Q: The target is the ribosomal processing cysteine protease Prp from Bacillaceae: MITAKILSADQRILGFEISGHAESGPYGHDLVCAAVSAVSFGAANALMEVAGCEPEIVQGGEGGYLKVILTGKDKEEEKALTLLEGLLISLRTIEQDYSQYITIIN

The starting nanobody, numbered sequentially along its chain, is: QVQLQESGGGLVQAGGSLRLSCKASGISVSGSAVTWYRQAPGKERELVALIMSGGLIRTVDSVKGRFTISRDNVQNTVYLEMNNLKPEDTAVYYCNAFELAAFRGYWGQGTQVTVSS

This is the structural model for those sequences.
């Protein structure tokens, strides 16, 4: 199962942390893992390219782990929050159809 | 068994150039998001450049125009070409290959880059 945690303080999204494996298909052909990778890395790239952020990105040594945290070096704070809200909606959309493979903690 | 091996680090004078390599075995760089990170002493590991499996490239502002990430699918290797090096570029440089279809990442051991003034 994938666990996606939205990190917040004072009702502001600060980032996200995603861990685990969906096991929704054969290794290398897992649709849920591929979908989560696409939206999470897409959001990280958008934070940097669209919002001008320099987020901290941590990838764990045990495989399925990605953490992305805003560091206060955000040129466009409102754009960063919008992009993270979009990611939350994308993850909820995946969870809606694949709830046995992914859970969101917000 | 997945392995990432960084090489090409060393000592160089300011203004010089280095080319780092990240050679993968056990996974394909073409199906991965490959990222170069660096960690200076007493600092947190920071992203430097990223190349997505589809070829999308991102480079952080502090090294934009000086560092170039590239991929050789035949050699299964990702490169970081570093030009006009500055003392603040001194760090251990790590590659991470994140296999998108498996939602799984792997780290290399790191290679030291030291830029003297």

A: All structures and effects on binding here are model predictions, with no experiment behind them.

Q: What does L50F/R104N, spanning CDR2 and CDR3, do?

A: It ranks about level with the start, which remains the current lead. Binder Leu50 only grazes target Asn45, while Phe50 reaches Met48. Asn104 gives up arginine's contact with target His21 but hydrogen-bonds to Tyr27, and binder Gly105 loses its backbone bond to Gly63. Gains and losses may cancel.

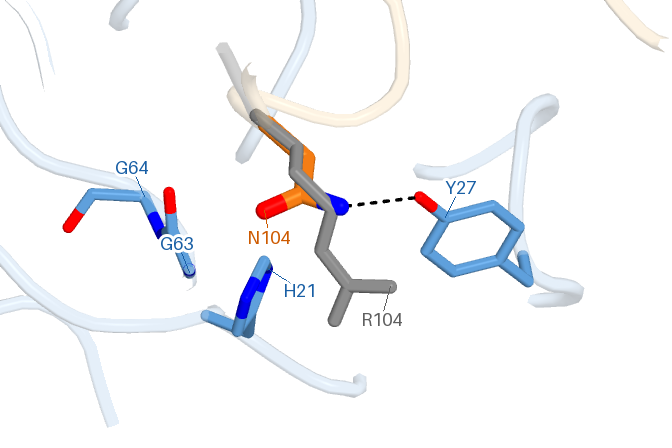
R104N near target His21, Tyr27 and Gly63, with the old side chain gray, the new orange and the target blue. Only one of the repeated predictions is pictured each time, with dashes for its possible hydrogen bonds; only those that persist from model to model count as bonds in the text.

Q: And R58H, in CDR2?

A: It comes out ahead in the prediction and becomes the current lead. Arg58 forms a salt bridge with target Glu49 and a hydrogen bond to the Met48 backbone. His58 still rests against Met48 and hydrogen-bonds to Glu49. A shorter polar side chain may suit this helix better.

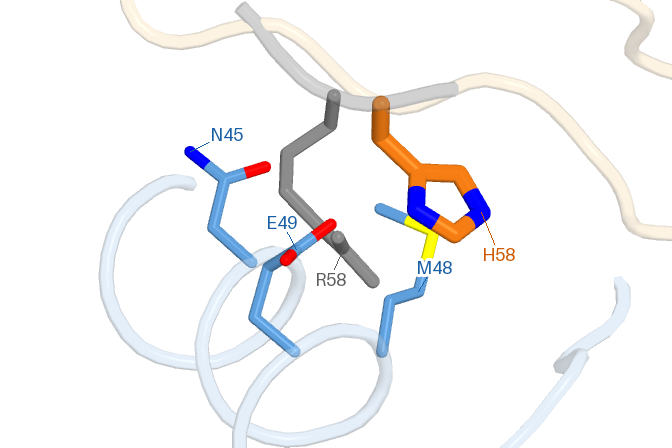
R58H beside target Asn45, Met48 and Glu49.

Q: How does A101F in CDR3 fare?

A: It ranks far worse. Ala101 lies against target Gly28 and makes a backbone hydrogen bond with Asp30. Phe101 loses both and meets Ala34 instead, suggesting that the ring is too bulky to nestle against this target loop.

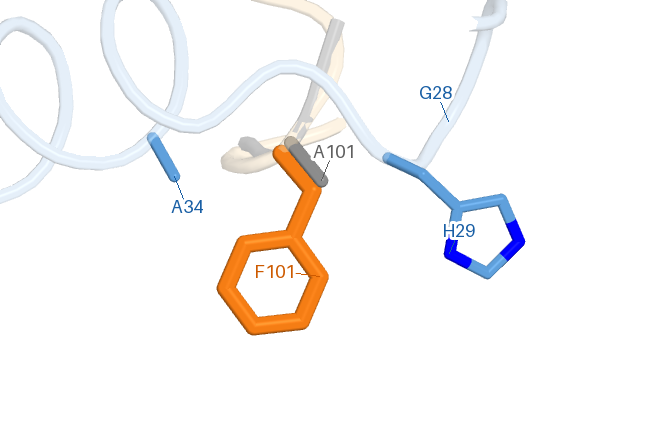
A101F with target Gly28, His29 and Ala34.

Q: What about M52T in CDR2?

A: The predicted effect is negative. Met52 lies across target Phe41 and Asn45, whereas Thr52 merely brushes Asn45. Threonine is probably too short to cover the exposed aromatic ring.

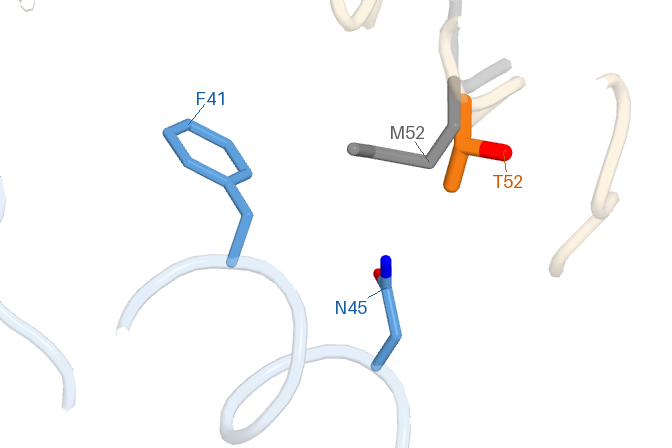
M52T facing target Phe41 and Asn45.

Q: What happens with F98I in CDR3?

A: It comes out far behind in the prediction. Like Phe98, Ile98 touches target Phe41, and it also meets Gln59. Elsewhere, binder Tyr37 shifts its hydrogen bond to the Gln59 backbone, and His58 loses its bond to Glu49. Replacing a flat ring with a branched chain may unsettle the wider fit.

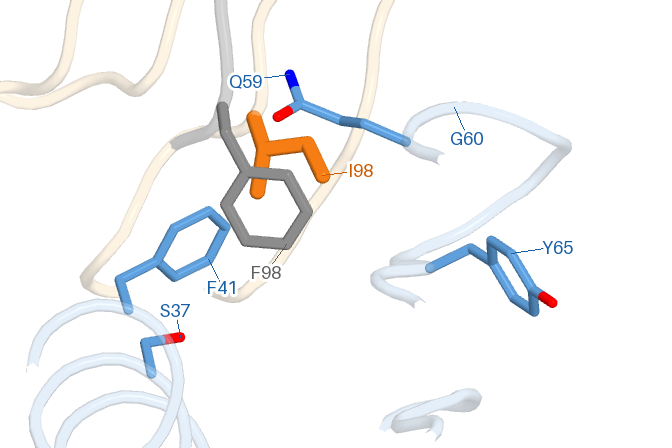
F98I near target Ser37, Phe41 and Gln59.

Q: And G31A/Y106F, in CDR1 and CDR3?

A: The pair is computed to be favorable, and both join the current lead. Binder position 31 has no lasting target contact before or after. Phe106 lacks the hydroxyl that bonded to target Tyr27 and now only skims that residue. The contacts don't explain the gain, and neither replacement can be credited alone.

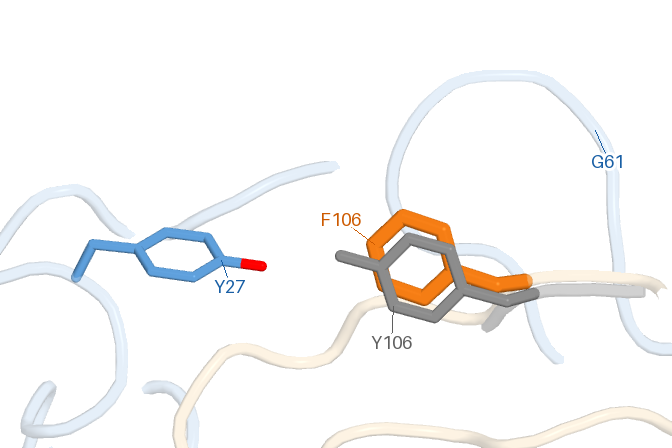
Y106F with target Tyr27 and Gly61.

Q: What does L100V do in CDR3?

A: It is predicted to be harmful. Both residues touch target Ser37 and bond to it through their backbone, but only leucine reaches Phe41. Losing that hydrophobic contact is the likely cost.

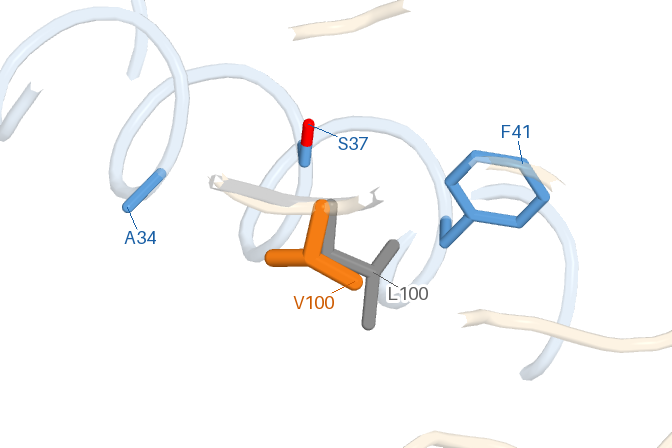
L100V beside target Ala34, Ser37 and Phe41.

Q: What about F103T, also in CDR3?

A: It ranks far worse, and the model cannot place the nanobody reliably. Phe103 sits in a pocket formed by target Ile18, Cys33, Val36, Ser37 and Gly64. Small, polar threonine presumably cannot fill this largely hydrophobic space.

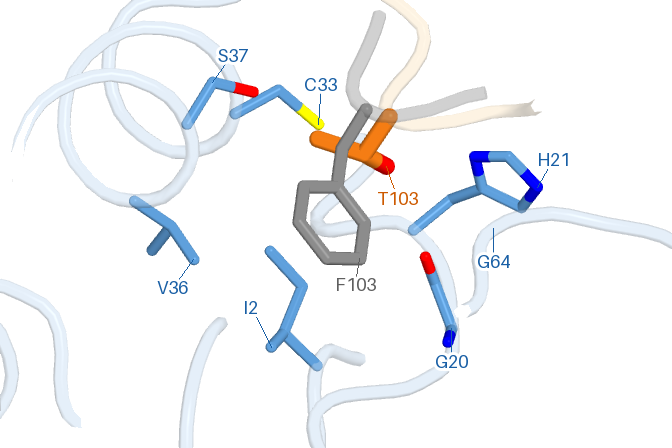
F103T laid onto the earlier design's pose, near target Cys33, Val36 and Ser37.

Q: How does A101N compare?

A: It is predicted to be harmless but no gain, so alanine stays. Asn101 keeps the contact with target Gly28 and the backbone bond with Asp30. Unlike phenylalanine, a modest side chain seems to leave the backbone in place.

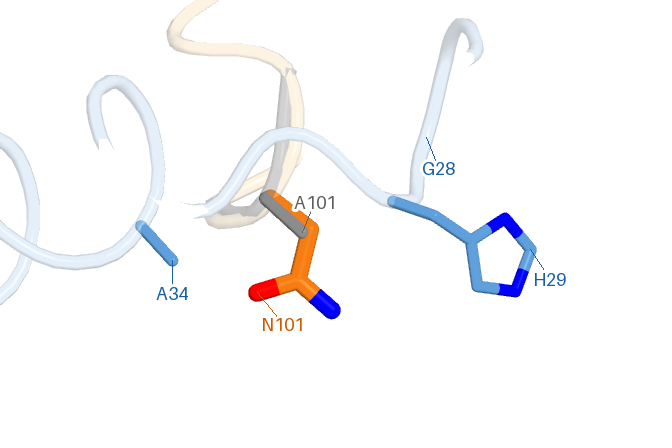
A101N with target Gly28, His29 and Ala34.

Q: And L50A?

A: It ranks worse. Leu50's faint contact with target Asn45 disappears, although binder His58 gains contact with Glu49. The contacts explain little here; leucine may fill space that supports neighboring binder residues.

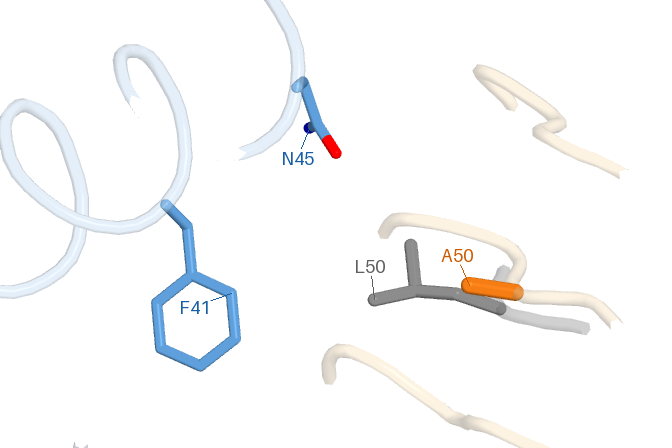
L50A near target Phe41 and Asn45.

Q: What does F103V give?

A: The predicted effect is strongly negative, again without a trustworthy pose to replace Phe103's pocket contacts. Valine is about threonine's size but nonpolar, so hydrophobicity alone appears insufficient. The pocket seems to need bulk and reach.

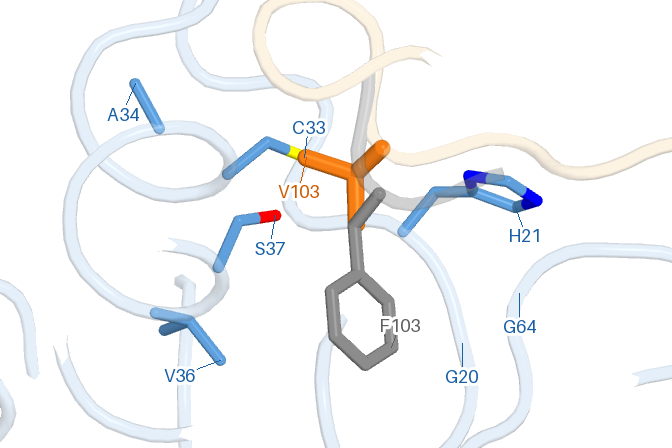
F103V laid onto the earlier design's pose, near target Cys33, Val36 and Ser37.

Q: What about H58Y?

A: It comes out behind in the prediction. Tyr58 keeps the contact with target Met48 but loses histidine's hydrogen bond to Glu49. The larger ring may put its polar tip in the wrong place.

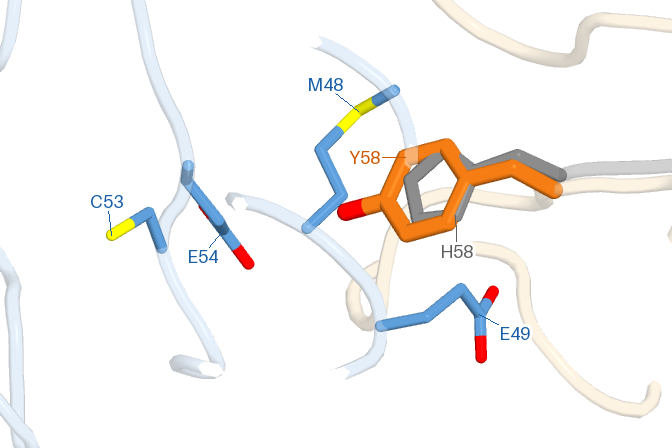
H58Y beside target Met48 and Glu49.

Q: And L50W/F103L?

A: The combination is computed to be unfavorable. Trp50 goes well beyond leucine, touching target Phe41, Ala44, Asn45, Met48 and Ile57 and hydrogen-bonding to Asn45. Leu103 stays in the pocket, gaining Ile2 but losing Gly64. Meanwhile, binder Glu99, Ala101 and Ala102 lose their hydrogen bonds to target Tyr27, Asp30 and His21, respectively. A loosened CDR3 may outweigh the added contacts, though either replacement could be responsible.

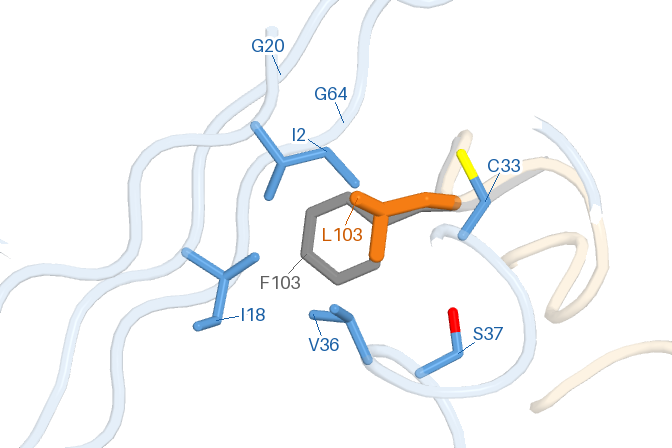
F103L among target Ile2, Ile18, Cys33 and Val36.

Q: What does N96V do at the base of CDR3?

A: It is predicted to be helpful and enters the current lead. Asn96 touches and hydrogen-bonds to target Gln59, while Val96 keeps only the touch. Valine favors strand structure and may sit more comfortably here, with binder Thr35 and Tyr37 supplying Gln59's hydrogen bonds.

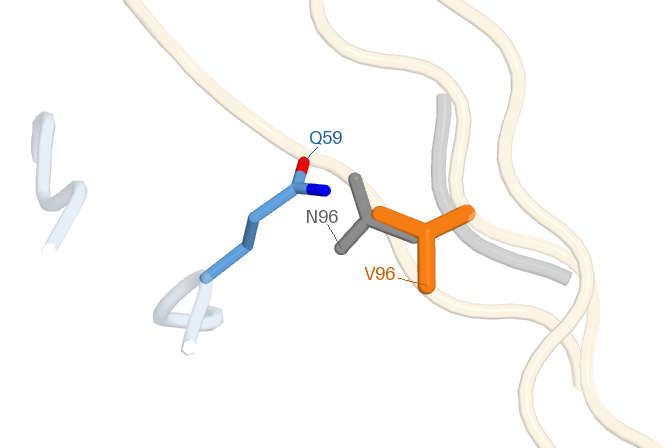
N96V beside target Gln59.

Q: How does G105T in CDR3 fare?

A: It ranks far worse. Gly105 only skirts target Gly60 and Gly61, whereas Thr105 presses against Gln59 and Gly60. Hydrogen bonds vanish from binder Thr35 to Gln59, Asp61 to Glu54, and Ala101 to Asp30. The added side chain probably crowds the interface or restricts a bend that glycine allows.

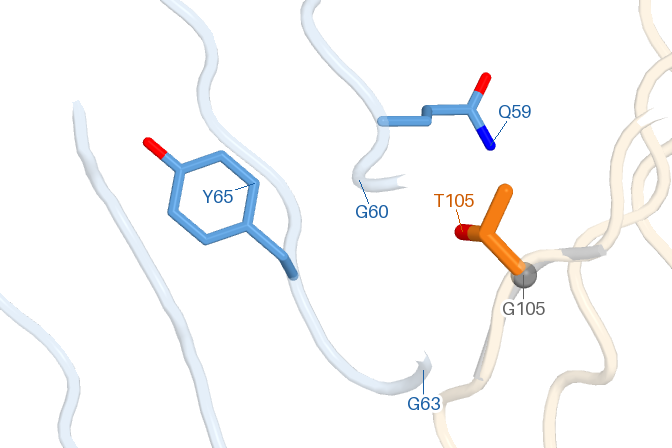
G105T near target Gln59, Gly60 and Gly63.

Q: And H58N?

A: The predicted effect is neutral, so histidine stays. Asn58 touches target Met48 and Glu49 and hydrogen-bonds to Asn45 instead of Glu49. Both compact residues find a polar partner on this helix, which may be why they tie.

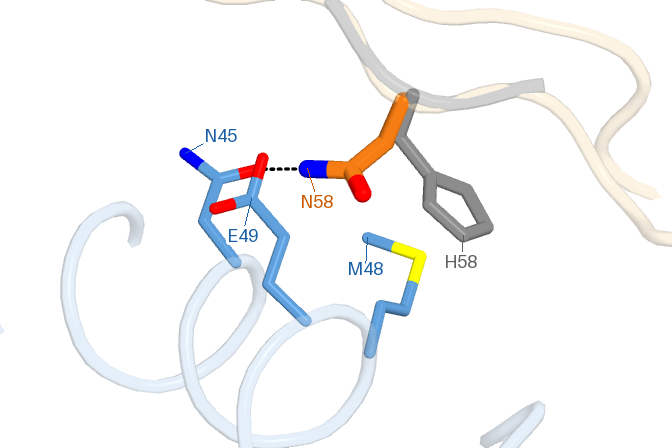
H58N with target Asn45, Met48 and Glu49.

Q: Which design is best overall?

A: The one carrying G31A/R58H/N96V/Y106F, which ranks far better than the start and has a confidently predicted interface: QVQLQESGGGLVQAGGSLRLSCKASGISVSASAVTWYRQAPGKERELVALIMSGGLIHTVDSVKGRFTISRDNVQNTVYLEMNNLKPEDTAVYYCVAFELAAFRGFWGQGTQVTVSS

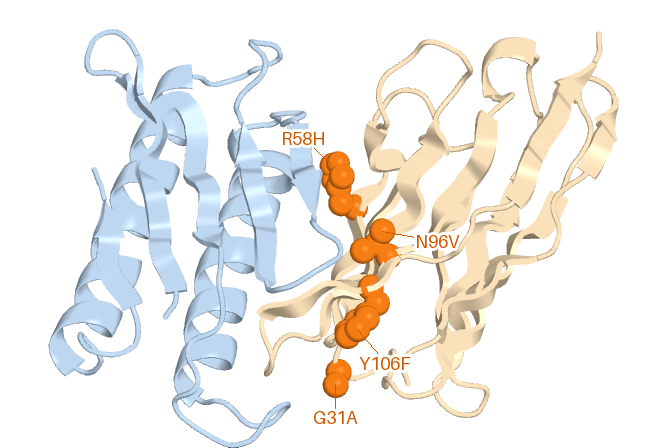
The final complex, with the target pale blue, the binder pale orange and side chains that differ from the start as orange spheres.

Q: What does this target want from a binder?

A: The predictions favor a CDR3 anchored by a large hydrophobic side chain at 103, with phenylalanine the best tried, in the pocket around target Ile18, Cys33 and Val36. They favor covering target Phe41 with binder Met52, Phe98 and Leu100, and keeping leucine over alanine at 50. Binder position 58 suits a compact polar residue, histidine or asparagine, facing target Asn45, Met48 and Glu49. Near target Gln59, valine is preferred to asparagine at 96. Ala31 and Phe106 are supported only as a pair.

The predictions argue against small residues at 103, short or branched substitutes around Phe41, bulk at 101, tyrosine at 58 and threonine in place of Gly105. They favor preserving CDR3's backbone hydrogen bonds to target His21, Asp30 and Ser37 over simply adding contacts.